User: The target is the tail fiber protein of Kleczkowskavirus.

Target sequence: MDIQGALFTNQNATGNGNAVSLLSGGQYIFDVAGTFGGTTVKLQRLASDKATWIDVGSDASFTAAGHVLVTLSAGQYRAVSTGGAPAGIYSSLRSAF

Starting nanobody, numbered sequentially along the chain: QVQLVESGGGLVQPGGRLRLSCAASGFGDGIISMQWYRQSPGTERELVAAINTGTDYTDYGDSVKGRFTISRDNAKTTVYLEMNSLKPEDTATYYCSANDATSQYWGRGTQVTVSS

A model of the two together, with the target as the first chain:
């Protein structure tokens, strides 16, 4: 198991996932799996004020299991689960290449 | 076969109360999460309430927090929505939904109308 890049590990409630640091910009795969129970899972990045988390974009948002290629800069990222009653949500951010 | 059957909808005056029920059957592997959604004509379907049946974690849409309560029976095959302090804007078709390990399933809906 590659702990580096894990955003959610067995998430059973709404909330913020683990922040991960990307040391280099590039293309990554954002994936989400599990039982959504009405939740929406989104990828966010920490803004330059080091306090505000901003949605990466509409493509990096899921209401059911899936994956997407995203182009990201270096920085800190997290997943967030909003609404619903999710069960067993897993999510990661992996280098695409 | 999986079935979700809603009941308890109807016409009620503002400030009134209703209790919706959703009976689930045919879930071989068990139900992991159950939800209530609603939809009015010309709008998108919105999540009203949800419950994680393993943990009893619940969540509610902002517009219904404090007024609606989701719960389930001891056998965990029926989910309820207690609706208090009803408003005209709560008028919608209410749908029950449930997840097993692989899929999400939907009922046919029950109408709730709040009108003076």

All structures and binding outcomes here are computed predictions, not measurements.

What does D59H/A101R do? The binder's Asp59, in CDR2, rests on target Gly83 and Gly84 and hydrogen-bonds to the Gly84 backbone. Ala101, in CDR3, grazes target Thr35.

Model: This mutant scores above the starting design and becomes the parent. His59 keeps the packing without the hydrogen bond, and Arg101 only brushes Thr35. A flat ring may suit the exposed glycine backbone, but either mutation could explain the gain.

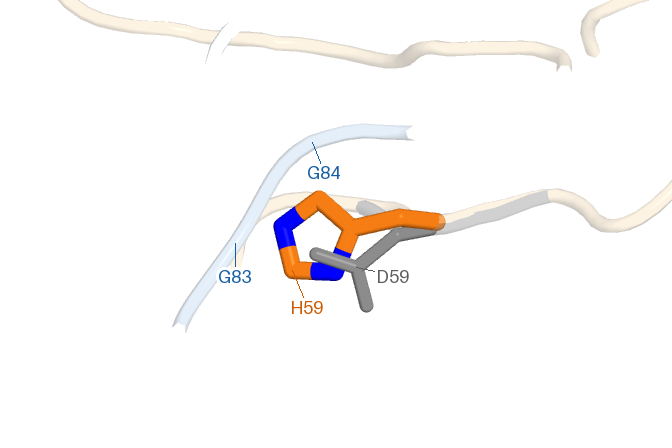
D59H beside target Gly83 and Gly84, with the old side chain gray, the new one orange and target residues blue. Here and below, any dashes link polar atoms that lie close in one sampled model; a bond that most other predictions lack is treated as absent in the text.

User: And I51D/N99Q? Ile51 in CDR2 skims target Ala85, while Asn99 in CDR3 lies against target Thr35.

Model: Predicted affinity is much lower, so the parent stays. Asp51 and Gln99 keep those contacts. Gln99 and His59 gain hydrogen bonds to the backbone of target Gly37 and Gly84, respectively, but binder Ser33 loses its bond to Ala85. Position 51 usually faces a nanobody's core, where a charge could unsettle CDR2.

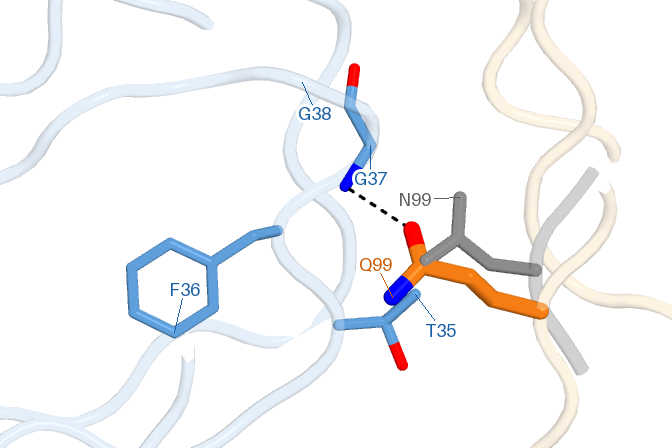
N99Q near target Thr35, Phe36, Gly37 and Gly38.

User: What about N52Q? Asn52 in CDR2 hydrogen-bonds to the backbone of target Pro86.

Model: It scores far below the parent, with no reliable binding pose. The amide is retained, so the extra methylene probably pushes it out of position.

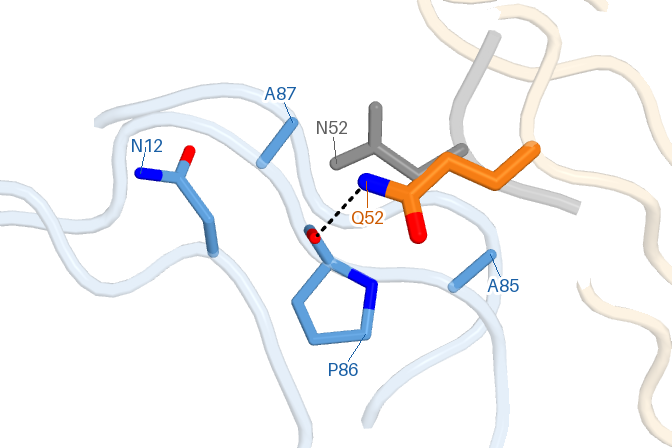
N52Q near target Asn12, Ala85, Pro86 and Ala87.

User: How does S33L/Y57S fare? Ser33 in CDR1 hydrogen-bonds to the target's Ala85 backbone. Tyr57 in CDR2 covers target Ala13, Thr14 and Ala85 and hydrogen-bonds to Thr14.

Model: Predicted affinity falls sharply, and the binder's placement becomes uncertain. Leucine lacks serine's hydroxyl, while serine cannot cover what a tyrosine ring does. Either loss could be responsible.

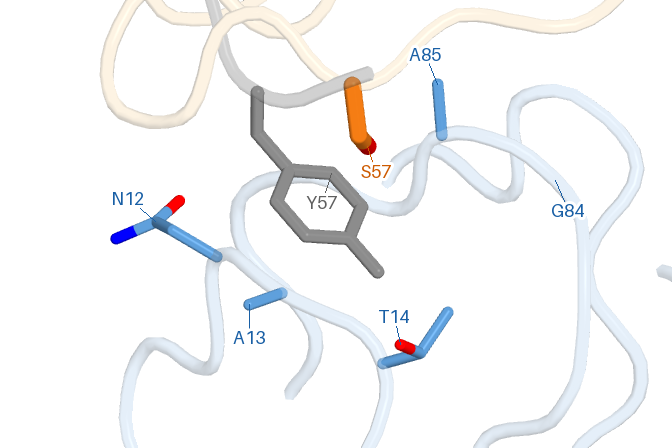
Y57S near target Ala13, Thr14 and Ala85.

User: And Y57Q/H59Q? This replaces the ring on target Ala13, Thr14 and Ala85 and the one on Gly83 and Gly84.

Model: The mutant scores well below the parent and finds no convincing pose. Flexible glutamines may match these small residues less well than flat rings, though the two effects cannot be separated.

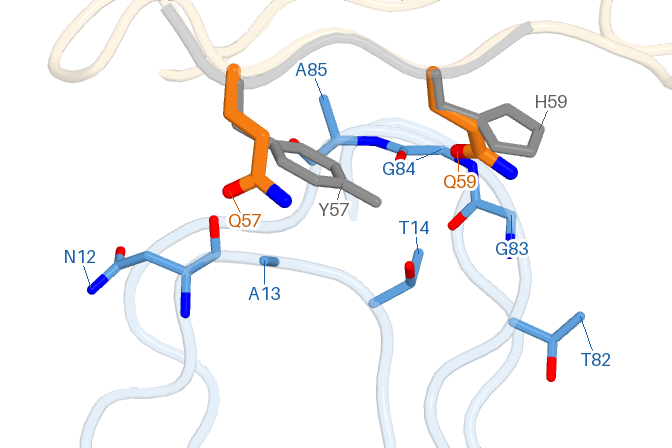
Y57Q/H59Q overlaid on the parent's pose, near target Ala13, Thr14, Gly83, Gly84 and Ala85.

User: What happens with H59D/N99S? His59 sits on target Gly83 and Gly84, and Asn99 on Thr35.

Model: Predicted affinity is far lower, with no dependable pose. Asp59 was accommodated in the starting design, so its effect may depend on the other residues present. This pair alone cannot assign the loss.

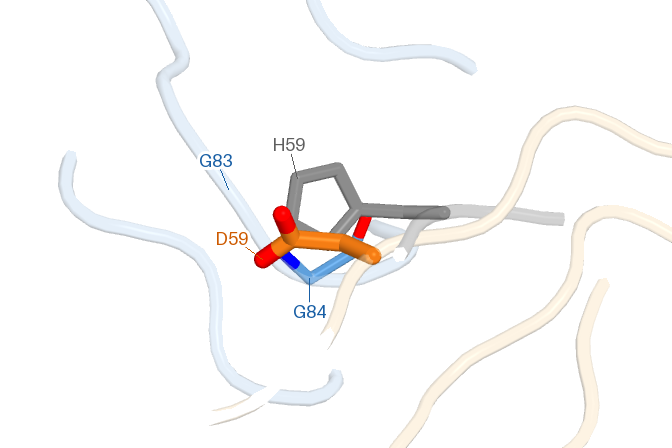
H59D beside target Gly83 and Gly84.

User: What about N52I/Y57T? Asn52 bonds to the target's Pro86 backbone, and Tyr57 spans Ala13, Thr14 and Ala85.

Model: It lands far below the parent, without a settled pose. Isoleucine's side chain cannot hydrogen-bond, and threonine probably lacks tyrosine's reach.

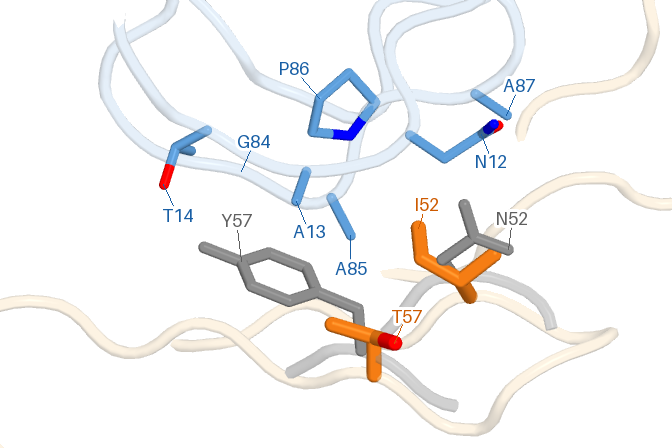
N52I/Y57T overlaid on the parent's pose, near target Ala13, Thr14, Ala85 and Pro86.

User: And N99S alone, replacing the asparagine against target Thr35?

Model: Predicted affinity is higher, and this becomes the parent. Ser99 only grazes target Thr35, Gly37 and Gly38. Elsewhere, binder Ile32 now meets target Ala87, while Asn52 hydrogen-bonds to target Asn12 and Thr55 leans on it. The smaller side chain may let the binder settle closer. This also points to Asp59 as the liability in H59D/N99S.

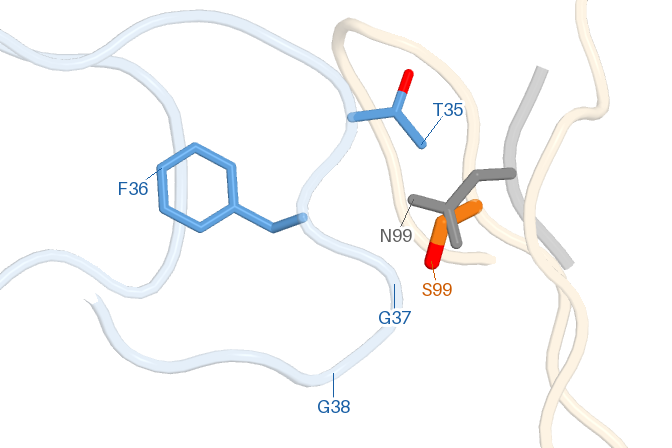
N99S near target Thr35, Phe36, Gly37 and Gly38.

User: What does D56G do? Asp56 in CDR2 has no lasting contact with the target.

Model: The score is about level with the parent's, and the mutation is not kept. Gly56 makes no consistent contact either, so this side chain seems dispensable.

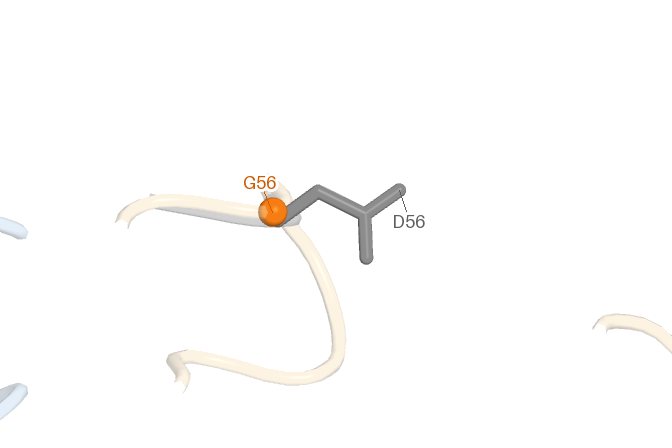
D56G, with no target residue close enough to draw.

User: And Y57L? Tyr57 now lies on target Ala13 and Ala85 and hydrogen-bonds to Thr14, including its backbone.

Model: The mutant scores far below the parent and has no credible pose. This single mutation shows that hydrophobic bulk is not enough in the predictions. Tyrosine's flat ring, its hydroxyl or both appear necessary.

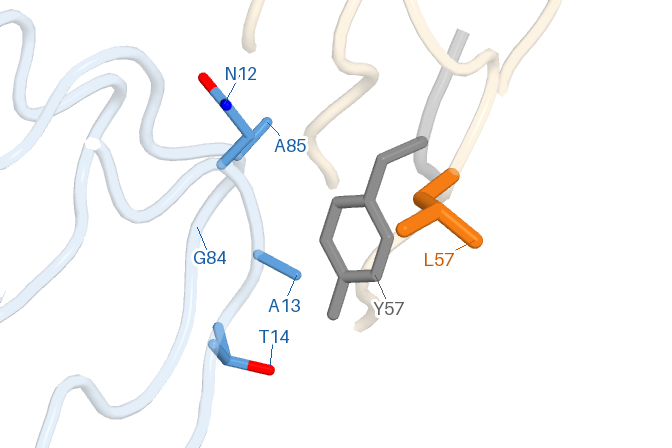
Y57L near target Ala13, Thr14 and Ala85.

User: How about S33F/D100E? Ser33 bonds to the target's Ala85 backbone, and Asp100 in CDR3 brushes Thr35.

Model: Predicted affinity drops steeply, and no clear pose emerges. Phenylalanine may crowd the target's backbone while forfeiting the hydrogen bond, but Glu100 could contribute too.

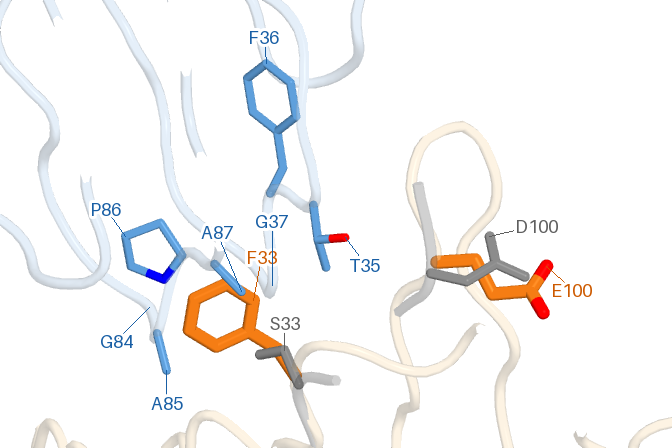
S33F/D100E overlaid on the parent's pose, near target Thr35, Gly37, Ala85 and Pro86.

User: What about S33D, at that same contact with target Ala85?

Model: It scores well below the parent, again with uncertain placement. Aspartate is polar, but it is larger, charged and normally unable to donate a hydrogen bond. Together with the leucine and phenylalanine mutants, this suggests that the site needs a small hydroxyl-bearing residue.

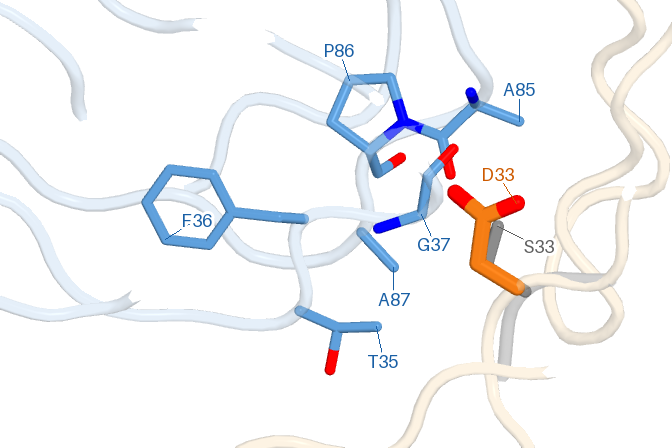
S33D overlaid on the parent's pose, near target Thr35, Ala85, Pro86 and Ala87.

User: And I32D/G54I? Ile32 in CDR1 touches target Thr35 and Ala87, while Gly54 in CDR2 has no regular contact.

Model: This pair scores above the parent and replaces it. Asp32 stays against Thr35 and adds a hydrogen bond to it, Ile54 lightly touches Ala87, and binder Arg101 now rests on target Gly34. A polar partner plausibly suits threonine, although neither mutation is tested alone.

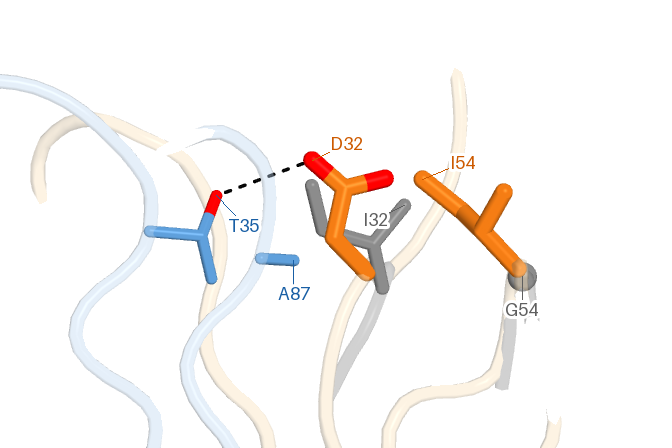
I32D/G54I near target Thr35 and Ala87.

User: What does Q35R/Y57F do? Binder Gln35, in CDR1, lies on target Gly37. Tyr57 covers Ala13 and Ala85 and bonds to Thr14.

Model: Predicted affinity is much lower, with no trustworthy pose. Phenylalanine keeps the ring but lacks the hydroxyl, and arginine may be too long beside Gly37. With both changed, the hydroxyl's importance remains unproven.

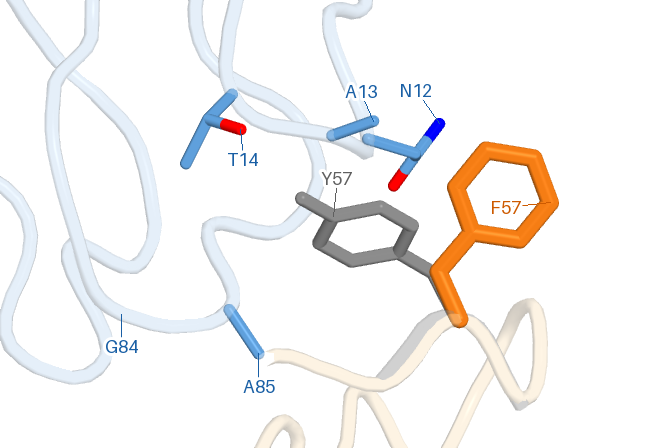
Y57F overlaid on the parent's pose, near target Ala13, Thr14 and Ala85.

User: And G28T/D29S? Neither of these CDR1 residues stays in contact with the target.

Model: Predicted affinity is essentially unchanged, and the parent is retained. Thr28 and Ser29 also make no lasting contact, which likely explains the tolerance.

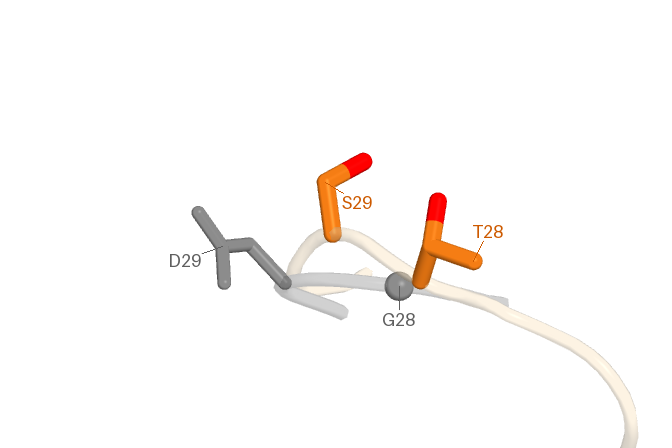
G28T/D29S, with no target residue close enough to draw.

User: What about D32E/R101I? Asp32 touches and hydrogen-bonds to target Thr35. Arg101 rests on Gly34 and bonds to Thr35 through its own backbone.

Model: The mutant scores far below the parent. Yet both new residues preserve those interactions, Glu32 also reaches target Ala87, and framework Leu47 meets target Gly83. The contacts do not explain the loss.

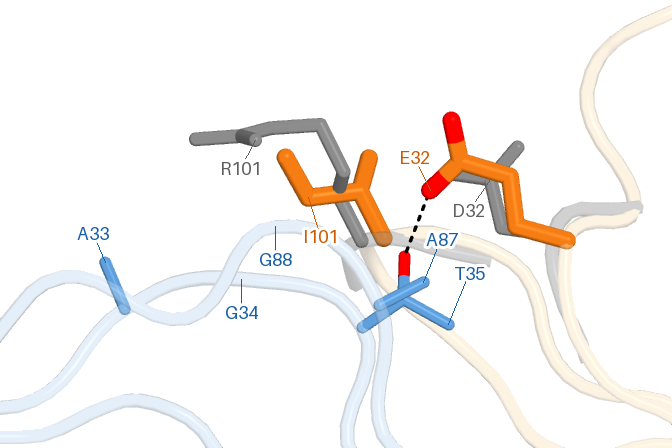
D32E/R101I near target Gly34, Thr35 and Ala87.

User: Which design is best overall, and what does this target want?

Model: The best carries I32D/G54I/D59H/N99S/A101R. It scores far above the starting design, with a confidently predicted interface.

Final sequence: QVQLVESGGGLVQPGGRLRLSCAASGFGDGIDSMQWYRQSPGTERELVAAINTITDYTHYGDSVKGRFTISRDNAKTTVYLEMNSLKPEDTATYYCSASDRTSQYWGRGTQVTVSS

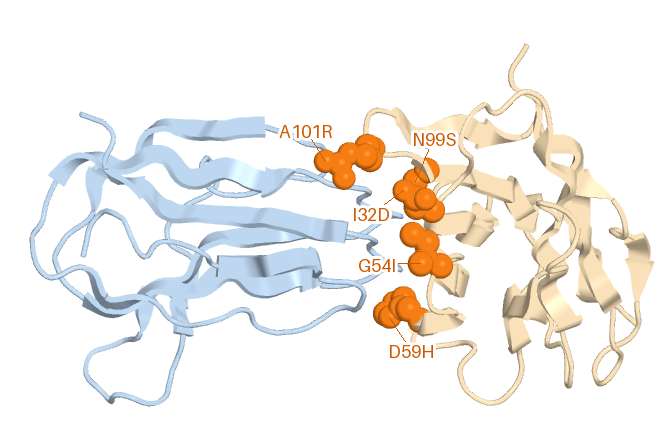
The final complex, with the target pale blue, the binder pale orange and side chains that differ from the start as orange spheres.

The target offers loops rich in glycine, alanine and threonine, and the predictions favor flat rings and short polar side chains against them. The best-supported binder residues are Tyr57 across target Ala13, Thr14 and Ala85, Ser33 at the Ala85 backbone, and Asn52 at Asn12 and Pro86. They also favor histidine over aspartate at 59, against target Gly83 and Gly84, and a small serine at 99.

Asp32 and Arg101 around target Thr35, and Ile54 near Ala87, are favored only as parts of paired changes. Binder Gln35, Ala50 and Thr55 add packing but are never varied alone, while positions 28, 29 and 56 tolerate the changes tried.

The predictions argue against enlarging or charging Ser33, lengthening Asn52 or replacing Tyr57, and more tentatively against a charge at 51. Extra contacts alone do not guarantee higher predicted affinity.